# Side-chain substitutions in a minibinder against a putative DUF2384 protein

The target is a putative DUF2384 protein from Alphaproteobacteria.

Target sequence: MPELRRIEPHVAAPAPQFSDEEIQAMQRAFIKLAELWGMTDEQASVLMGDISVRTFRRWKAGEFGRAGIDTAARLSNIMGIHKALRLLFKEPARGYGWIKRPNTAFGGSTALDVMLGGQITDIMRVRRYLDAMRGPW

Starting binder: MSKEVKDLLKFAERFEKLEKKDELSDEEVFAMFKYLKWLIKEVLANSGNLSESELETVYRIAKKV

Modelled complex:
């Protein structure tokens, strides 16, 4: 007799799992990247979602704590943006500057303005744009 | 050296020079980057008689893309 398959929400595919060491490495990289992209501490905390400016300042002091799944996903996407810029632009400073330049693809806004919308999907929009500009292999 | 590898190398060198001189808009950088990637794919798709040194040249360029 065929058994009816129980339908359960299989939906939440797990976010990519990162070790604590990998997350901390991404946190250190993000601190440097926030400086290179010319972000204030307030802006950097917005990109990280539900963390406070005080929490971001603790990261800068070496107090990383335990980052949640959402923060790790945001860090991962920002690392992807950084990688794409380093591949696209031979001069690193040009890539760092690109974040702040008005862009017709964003309706005249900057990529930083888009990401300051504060949703992970805002960050993913910028990442997807850059991945499209790199083209497929 | 084959014509295809010569053309690829010439394009890659031109692109690098223009980018270093800041003579390209961001859109032009993106367009030339895509074209370079396309050229690499075309050269590798037709790579049957490339020498080992020619393949090394192509892979060196591809590593930066």
């Amino acid at each position: 007799m065929p058994e009816l398959r129980r339908i359960e929400p299989h939906v939440a595919a797990p976010a990519p799992q990162f070790s604590d060491e990998e997350i901390q490495a991404m946190q250190r990289a993000f601190i440097k990247l926030a400086e290179l992209w010319g972000m204030t501490d307030e802006q950097a905390s917005v990109l990280m979602g539900d963390i406070s400016v005080r929490t971001f300042r603790r990261w800068k002091a070496g107090e990383f704590g335990r980052a949640g799944i959402d923060t790790a996903a945001r860090l991962s996407n920002i690392m992807g943006i950084h990688k794409a810029l380093r591949l696209l632009f031979k001069e690193p400073a040009r890539g760092y500057g690109w974040i702040k330049r008005p862009n017709t693809a964003f309706g005249g806004s900057t990529a930083l303005d888009v990401m300051l919308g504060g949703q992970i999907t805002d960050i993913m929009r910028v990442r997807r744009y850059l991945d499209a500009m790199r083209g497929p292999w | 050296m084959s014509k295809e590898v010569k053309d690829l190398l010439k394009f890659a060198e031109r692109f690098e020079k223009l980018e270093k001189k800041d003579e390209l808009s961001d859109e032009e950088v993106f367009a030339m980057f895509k074209y370079l990637k396309w050229l690499i794919k075309e050269v590798l798709a037709n790579s049957g008689n490339l020498s080992e040194s020619e393949l090394e040249t192509v892979y060196r360029i591809a590593k930066k893309v």

All structures and binding outcomes here are computed predictions, not experimental measurements.

## 1. Lys41Arg

With Lys41Arg, predicted binding holds about level. Both side chains, on binder helix 2, hydrogen-bond to the target's Pro136 backbone and rest against its Trp137, so one long, positive residue seems as good as the other. The starting design remains the template, the best design so far on which each mutant is built.

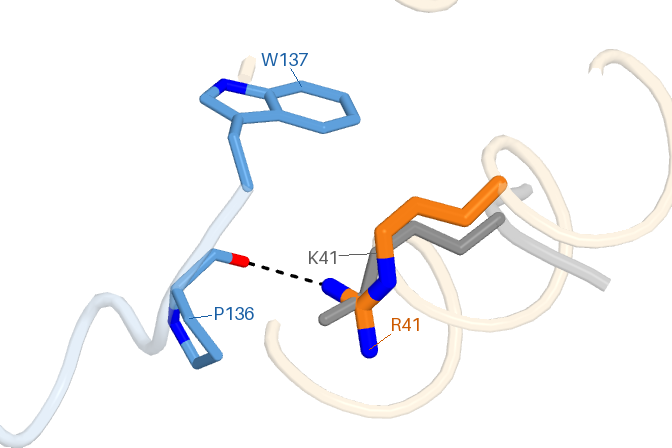
Lys41Arg beside target Pro136 and Trp137, with the old side chain gray, the new one orange and target residues blue. Each close-up shows one of several predicted models, with close polar atoms joined by dashes; only those that persist from model to model count as bonds in the text.

## 2. Phe30Leu

Calculations indicate that Phe30Leu strongly disfavors complex formation. The template's Phe30, on helix 2, nestles among target Leu88, Phe89, Tyr129 and Met133. The mutant has no reliable pose, but leucine probably covers this hydrophobic patch less fully than a flat ring.

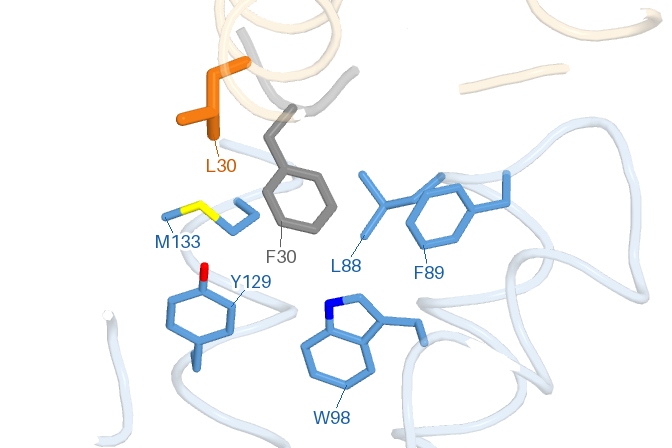
Phe30Leu overlaid on the template's pose, with target Leu88, Phe89, Tyr129 and Met133.

## 3. Glu19Lys

Predicted binding after Glu19Lys is far worse than the template's. Glu19, on helix 1, touches target Phe89 and Lys90 and hydrogen-bonds to the Lys90 backbone. The mutant cannot be placed confidently; putting a positive charge beside that target lysine is a plausible cause.

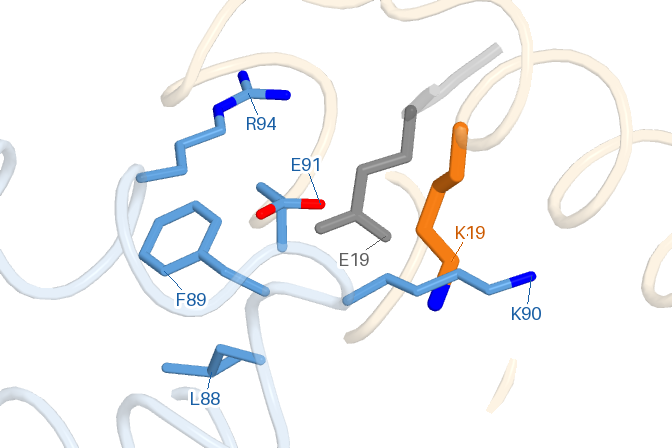
Glu19Lys near target Phe89 and Lys90.

## 4. Ser25Met

Given Ser25Met, the mutant is expected to bind far less well. Ser25, in the loop before helix 2, only grazes target Arg94, and the mutant's pose is uncertain, so contacts don't explain the loss. Serine often caps the start of a helix, a job methionine would do poorly.

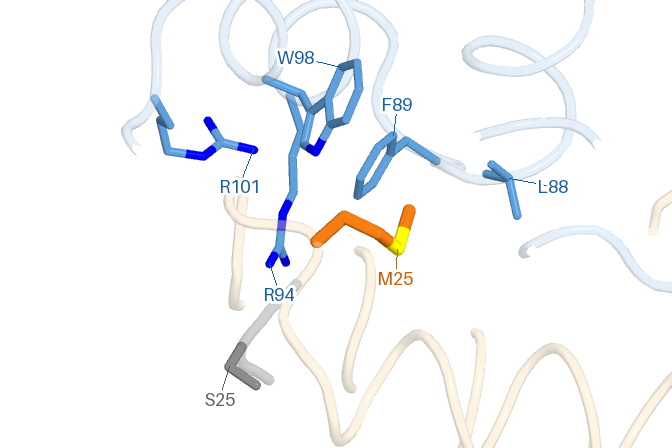
Ser25Met overlaid on the template's pose, near target Arg94 and Arg101.

## 5. Lys41Glu

Lys41Glu makes predicted binding much worse, leaving no dependable pose. Unlike lysine or arginine, a charged glutamate cannot donate a hydrogen bond to the target's Pro136 backbone. It may also be repelled by the terminal carboxylate of Trp137, the last residue of the target chain shown.

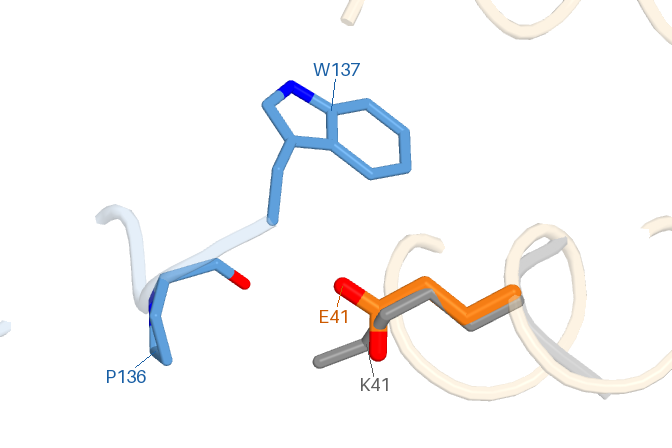
Lys41Glu overlaid on the template's pose, with target Pro136 and Trp137.

## 6. Ala62Glu

In the calculations, Ala62Glu disfavors the complex. Ala62, on helix 3, lies against target Trp137. The mutant's placement is unresolved, but a larger, charged side chain likely suits that indole less well than a methyl group does.

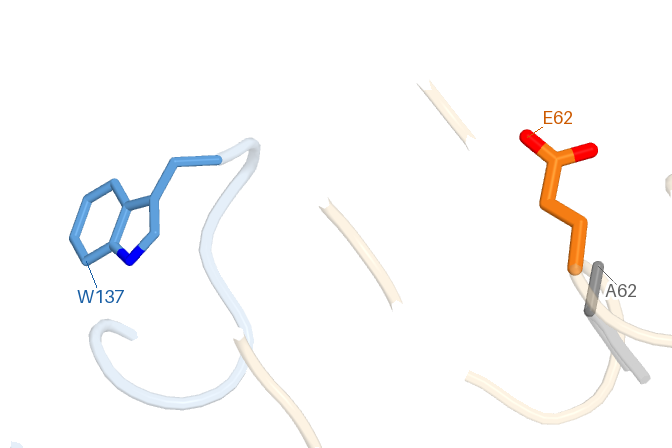
Ala62Glu beside target Trp137.

## 7. Lys34Val

After Lys34Val, modelled binding is far below the template's. Lys34, on helix 2, leans on target Met133. No trustworthy pose emerges with valine, which may be too short to reach and, being beta-branched, is a poorer helix former.

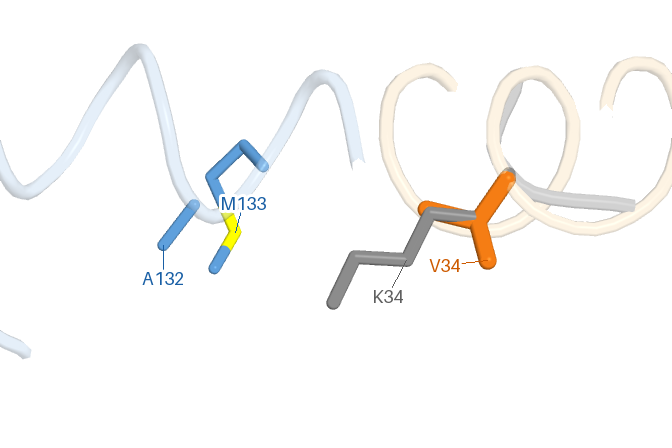
Lys34Val overlaid on the template's pose, with target Ala132 and Met133.

## 8. Phe30Val

The Phe30Val mutant is expected to fall well short of the template in binding, and its pose is unreliable. Valine is smaller even than leucine, supporting the idea that hydrophobicity alone cannot replace the ring's fit against target Leu88, Phe89, Tyr129 and Met133.

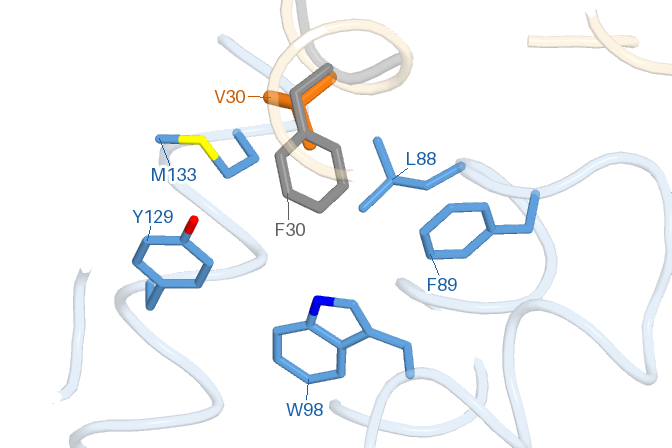
Phe30Val overlaid on the template's pose, with target Leu88, Phe89, Tyr129 and Met133.

## 9. Glu19Gln

With Glu19Gln, predicted binding improves. The residue still touches target Lys90 but leaves Phe89, and its hydrogen bond moves from the Lys90 backbone to that of Leu88. Elsewhere, binder Lys37 gains contact with target Arg134.

An amide can donate to a backbone carbonyl, which glutamate cannot, without bringing lysine's positive charge. That may explain why it is preferred to both. This mutant becomes the template.

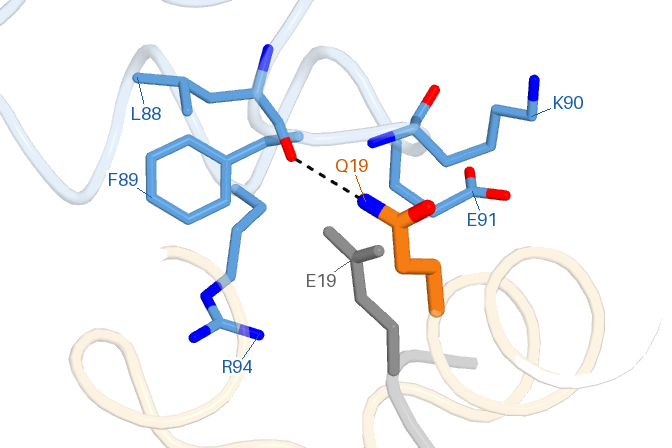
Glu19Gln near target Leu88, Phe89 and Lys90.

## 10. Phe33Trp

Calculations indicate that Phe33Trp heavily disfavors association. Phe33, on helix 2, fits against target Leu87, Leu88 and Arg134. Tryptophan yields no convincing pose, perhaps because its double ring is too bulky for that space.

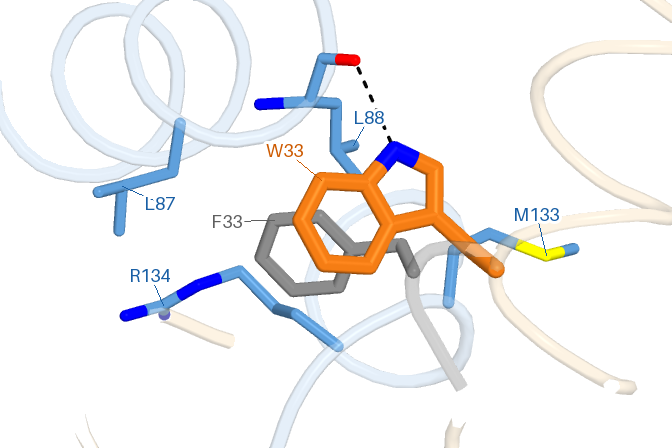
Phe33Trp beside target Leu87, Leu88 and Arg134.

## 11. Lys34Thr

Predicted binding after Lys34Thr is much poorer, with no settled pose. In this template, Lys34 touches target Met133 and Gly135. Threonine is polar but shares valine's short, branched shape, which suggests that reach or helix preference matters more than polarity alone.

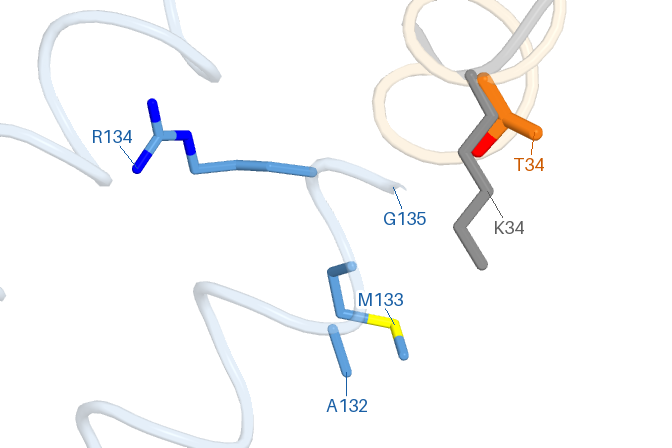
Lys34Thr overlaid on the template's pose, with target Met133 and Gly135.

## 12. Lys37Met

Given Lys37Met, binding is expected to drop sharply. Lys37, on helix 2, hydrogen-bonds to the backbone of target Arg134 and Gly135 and lies against Arg134 and Trp137. The mutant cannot be positioned reliably. Methionine removes the like charge near Arg134 but also the amino group, so those hydrogen bonds probably outweigh any repulsion.

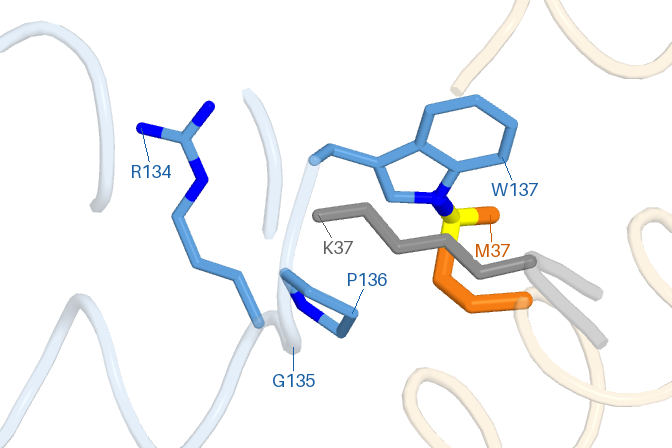
Lys37Met beside target Arg134, Gly135 and Trp137.

## 13. Ile40Tyr

Ile40Tyr worsens predicted binding greatly. Ile40, on helix 2, is one of several binder residues gathered around target Trp137. The mutant's pose is in doubt, but a long phenol side chain may crowd the space the indole occupies.

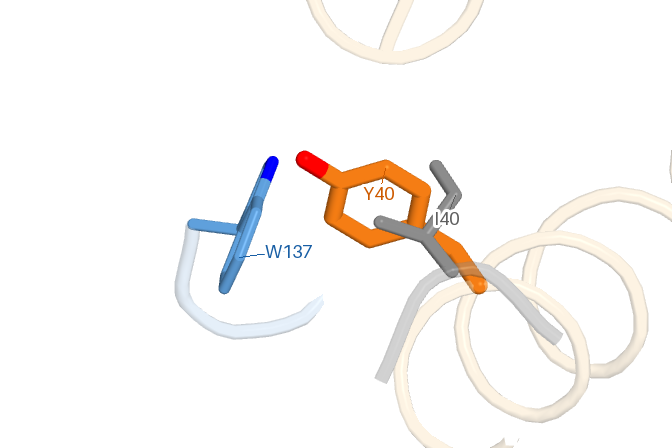
Ile40Tyr beside target Trp137.

## 14. Phe33His

In the calculations, Phe33His favors complex formation. Histidine keeps the contacts with target Leu88 and Arg134 but loses Leu87, while binder Lys64 comes near the like-charged target Lys90. These contacts don't explain the gain. Considering the tryptophan result, a smaller, more polar ring may simply sit better beside Arg134. The template now carries Glu19Gln+Phe33His.

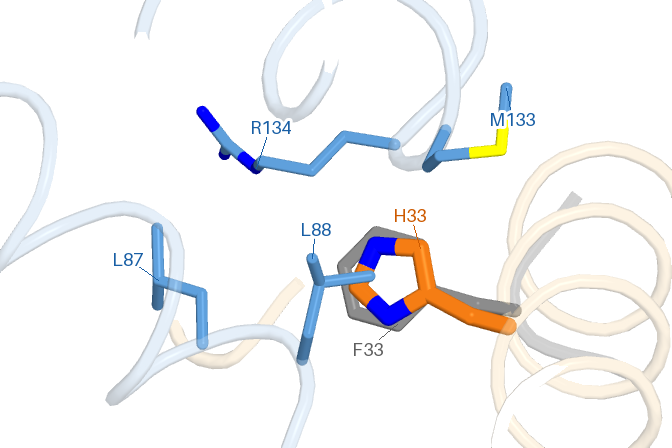
Phe33His beside target Leu87, Leu88 and Arg134.

## 15. Lys41Glu

On the updated template, modelled binding after Lys41Glu is again far worse. Here Lys41 only rests on target Trp137, whereas Glu41 keeps that contact and adds a hydrogen bond to it. The contacts therefore don't account for the loss, and a missing Pro136 bond cannot be the whole story. Negative charge near the target's C-terminus remains a plausible cause.

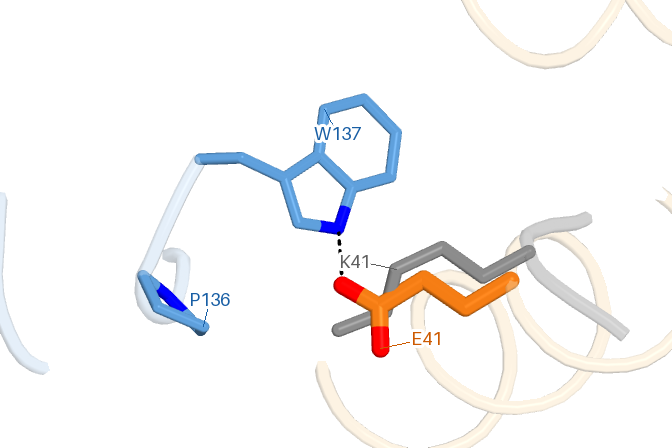
Lys41Glu beside target Pro136 and Trp137.

## 16. Asp26Asn

The Asp26Asn mutant is expected to bind much more weakly. Asp26, early in helix 2, forms salt bridges with target Arg94 and Arg101 and touches Phe89. Asparagine gives no credible pose despite its similar shape, which points to the negative charge as the important feature.

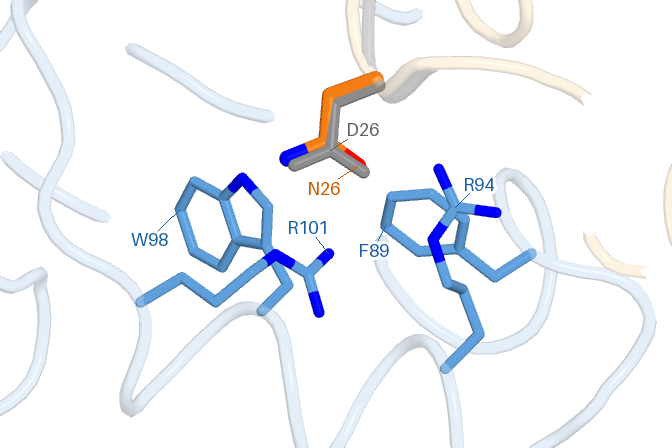
Asp26Asn overlaid on the template's pose, with target Phe89, Arg94 and Arg101.

## 17. Asp26Val

With Asp26Val, predicted binding also deteriorates badly, and the pose is uncertain. Valine could in principle lie against target Phe89, but it offers Arg94 and Arg101 neither charge nor side-chain hydrogen bonds. Both substitutions here suggest that the arginines need an acidic partner.

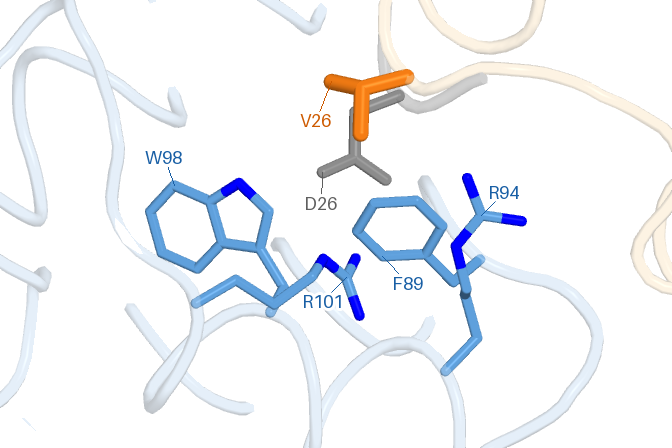
Asp26Val overlaid on the template's pose, with target Phe89, Arg94 and Arg101.

## 18. Phe30Met

Calculations indicate that Phe30Met strongly disfavors the complex. Methionine still reaches target Leu88, Phe89 and Met133 but trades Tyr129 for Trp98, and binder Lys64 no longer sits near target Lys90. Together with leucine and valine, this suggests that the patch wants a broad, rigid aromatic face.

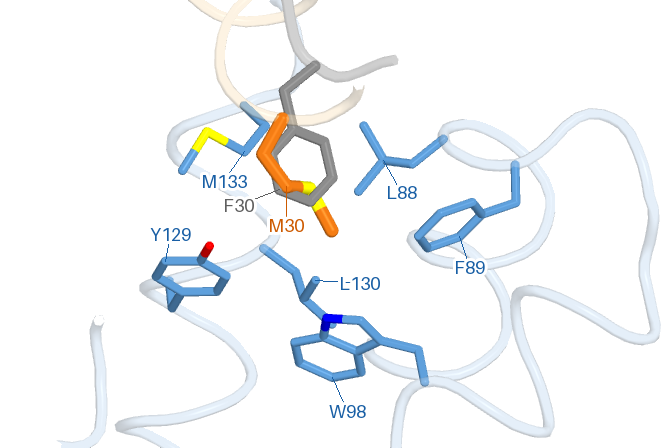
Phe30Met among target Leu88, Phe89, Trp98, Tyr129 and Met133.

## 19. Lys34Arg

Predicted binding after Lys34Arg is better than the template's. Arginine keeps the contacts with target Met133 and Gly135 and adds a hydrogen bond to the Met133 backbone. Binder His33 also picks up target Leu87, and binder Lys64 is no longer close to target Lys90. Arginine's reach and extra donors probably supply what valine and threonine could not, and the substitution is kept.

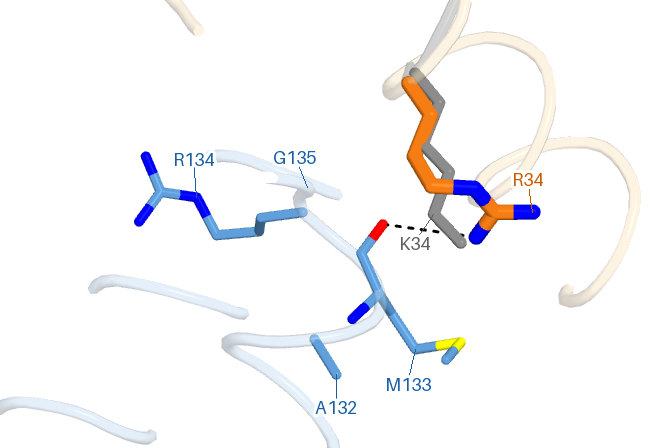
Lys34Arg beside target Met133 and Gly135.

## What the predictions favor

The best design overall is Glu19Gln+Phe33His+Lys34Arg. It is predicted to bind far better than the starting binder, with a confidently modelled interface.

Final binder: MSKEVKDLLKFAERFEKLQKKDELSDEEVFAMHRYLKWLIKEVLANSGNLSESELETVYRIAKKV

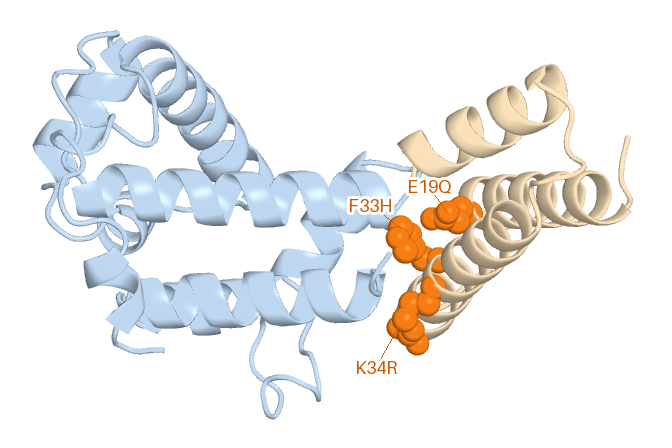
The whole final complex, with the target pale blue, the binder pale orange and the side chains that differ from the start as orange spheres.

Binder helix 2 carries most of the interface. The predictions favor phenylalanine at position 30, against target Leu88, Phe89, Trp98, Tyr129 and Met133, and aspartate at 26, paired with target Arg94 and Arg101. Position 33 does best with histidine's compact ring.

The target's C-terminal backbone, from Met133 to Pro136, favors long, positive hydrogen-bond donors: arginine at binder position 34, lysine at 37, and either at 41. Target Trp137 prefers the modest nonpolar side chains of binder Ile40 and Ala62. On helix 1, glutamine is favored at 19, where in the final model it bonds to the target's Lys90 backbone while binder Glu16 forms a salt bridge with that lysine.

In the binder, the predictions argue against non-aromatic residues at 30, neutral ones at 26, short branched ones at 34, and larger rings at 33 or 40. Also avoid lysine at 19, methionine at 25 or 37, and glutamate at 41 or 62.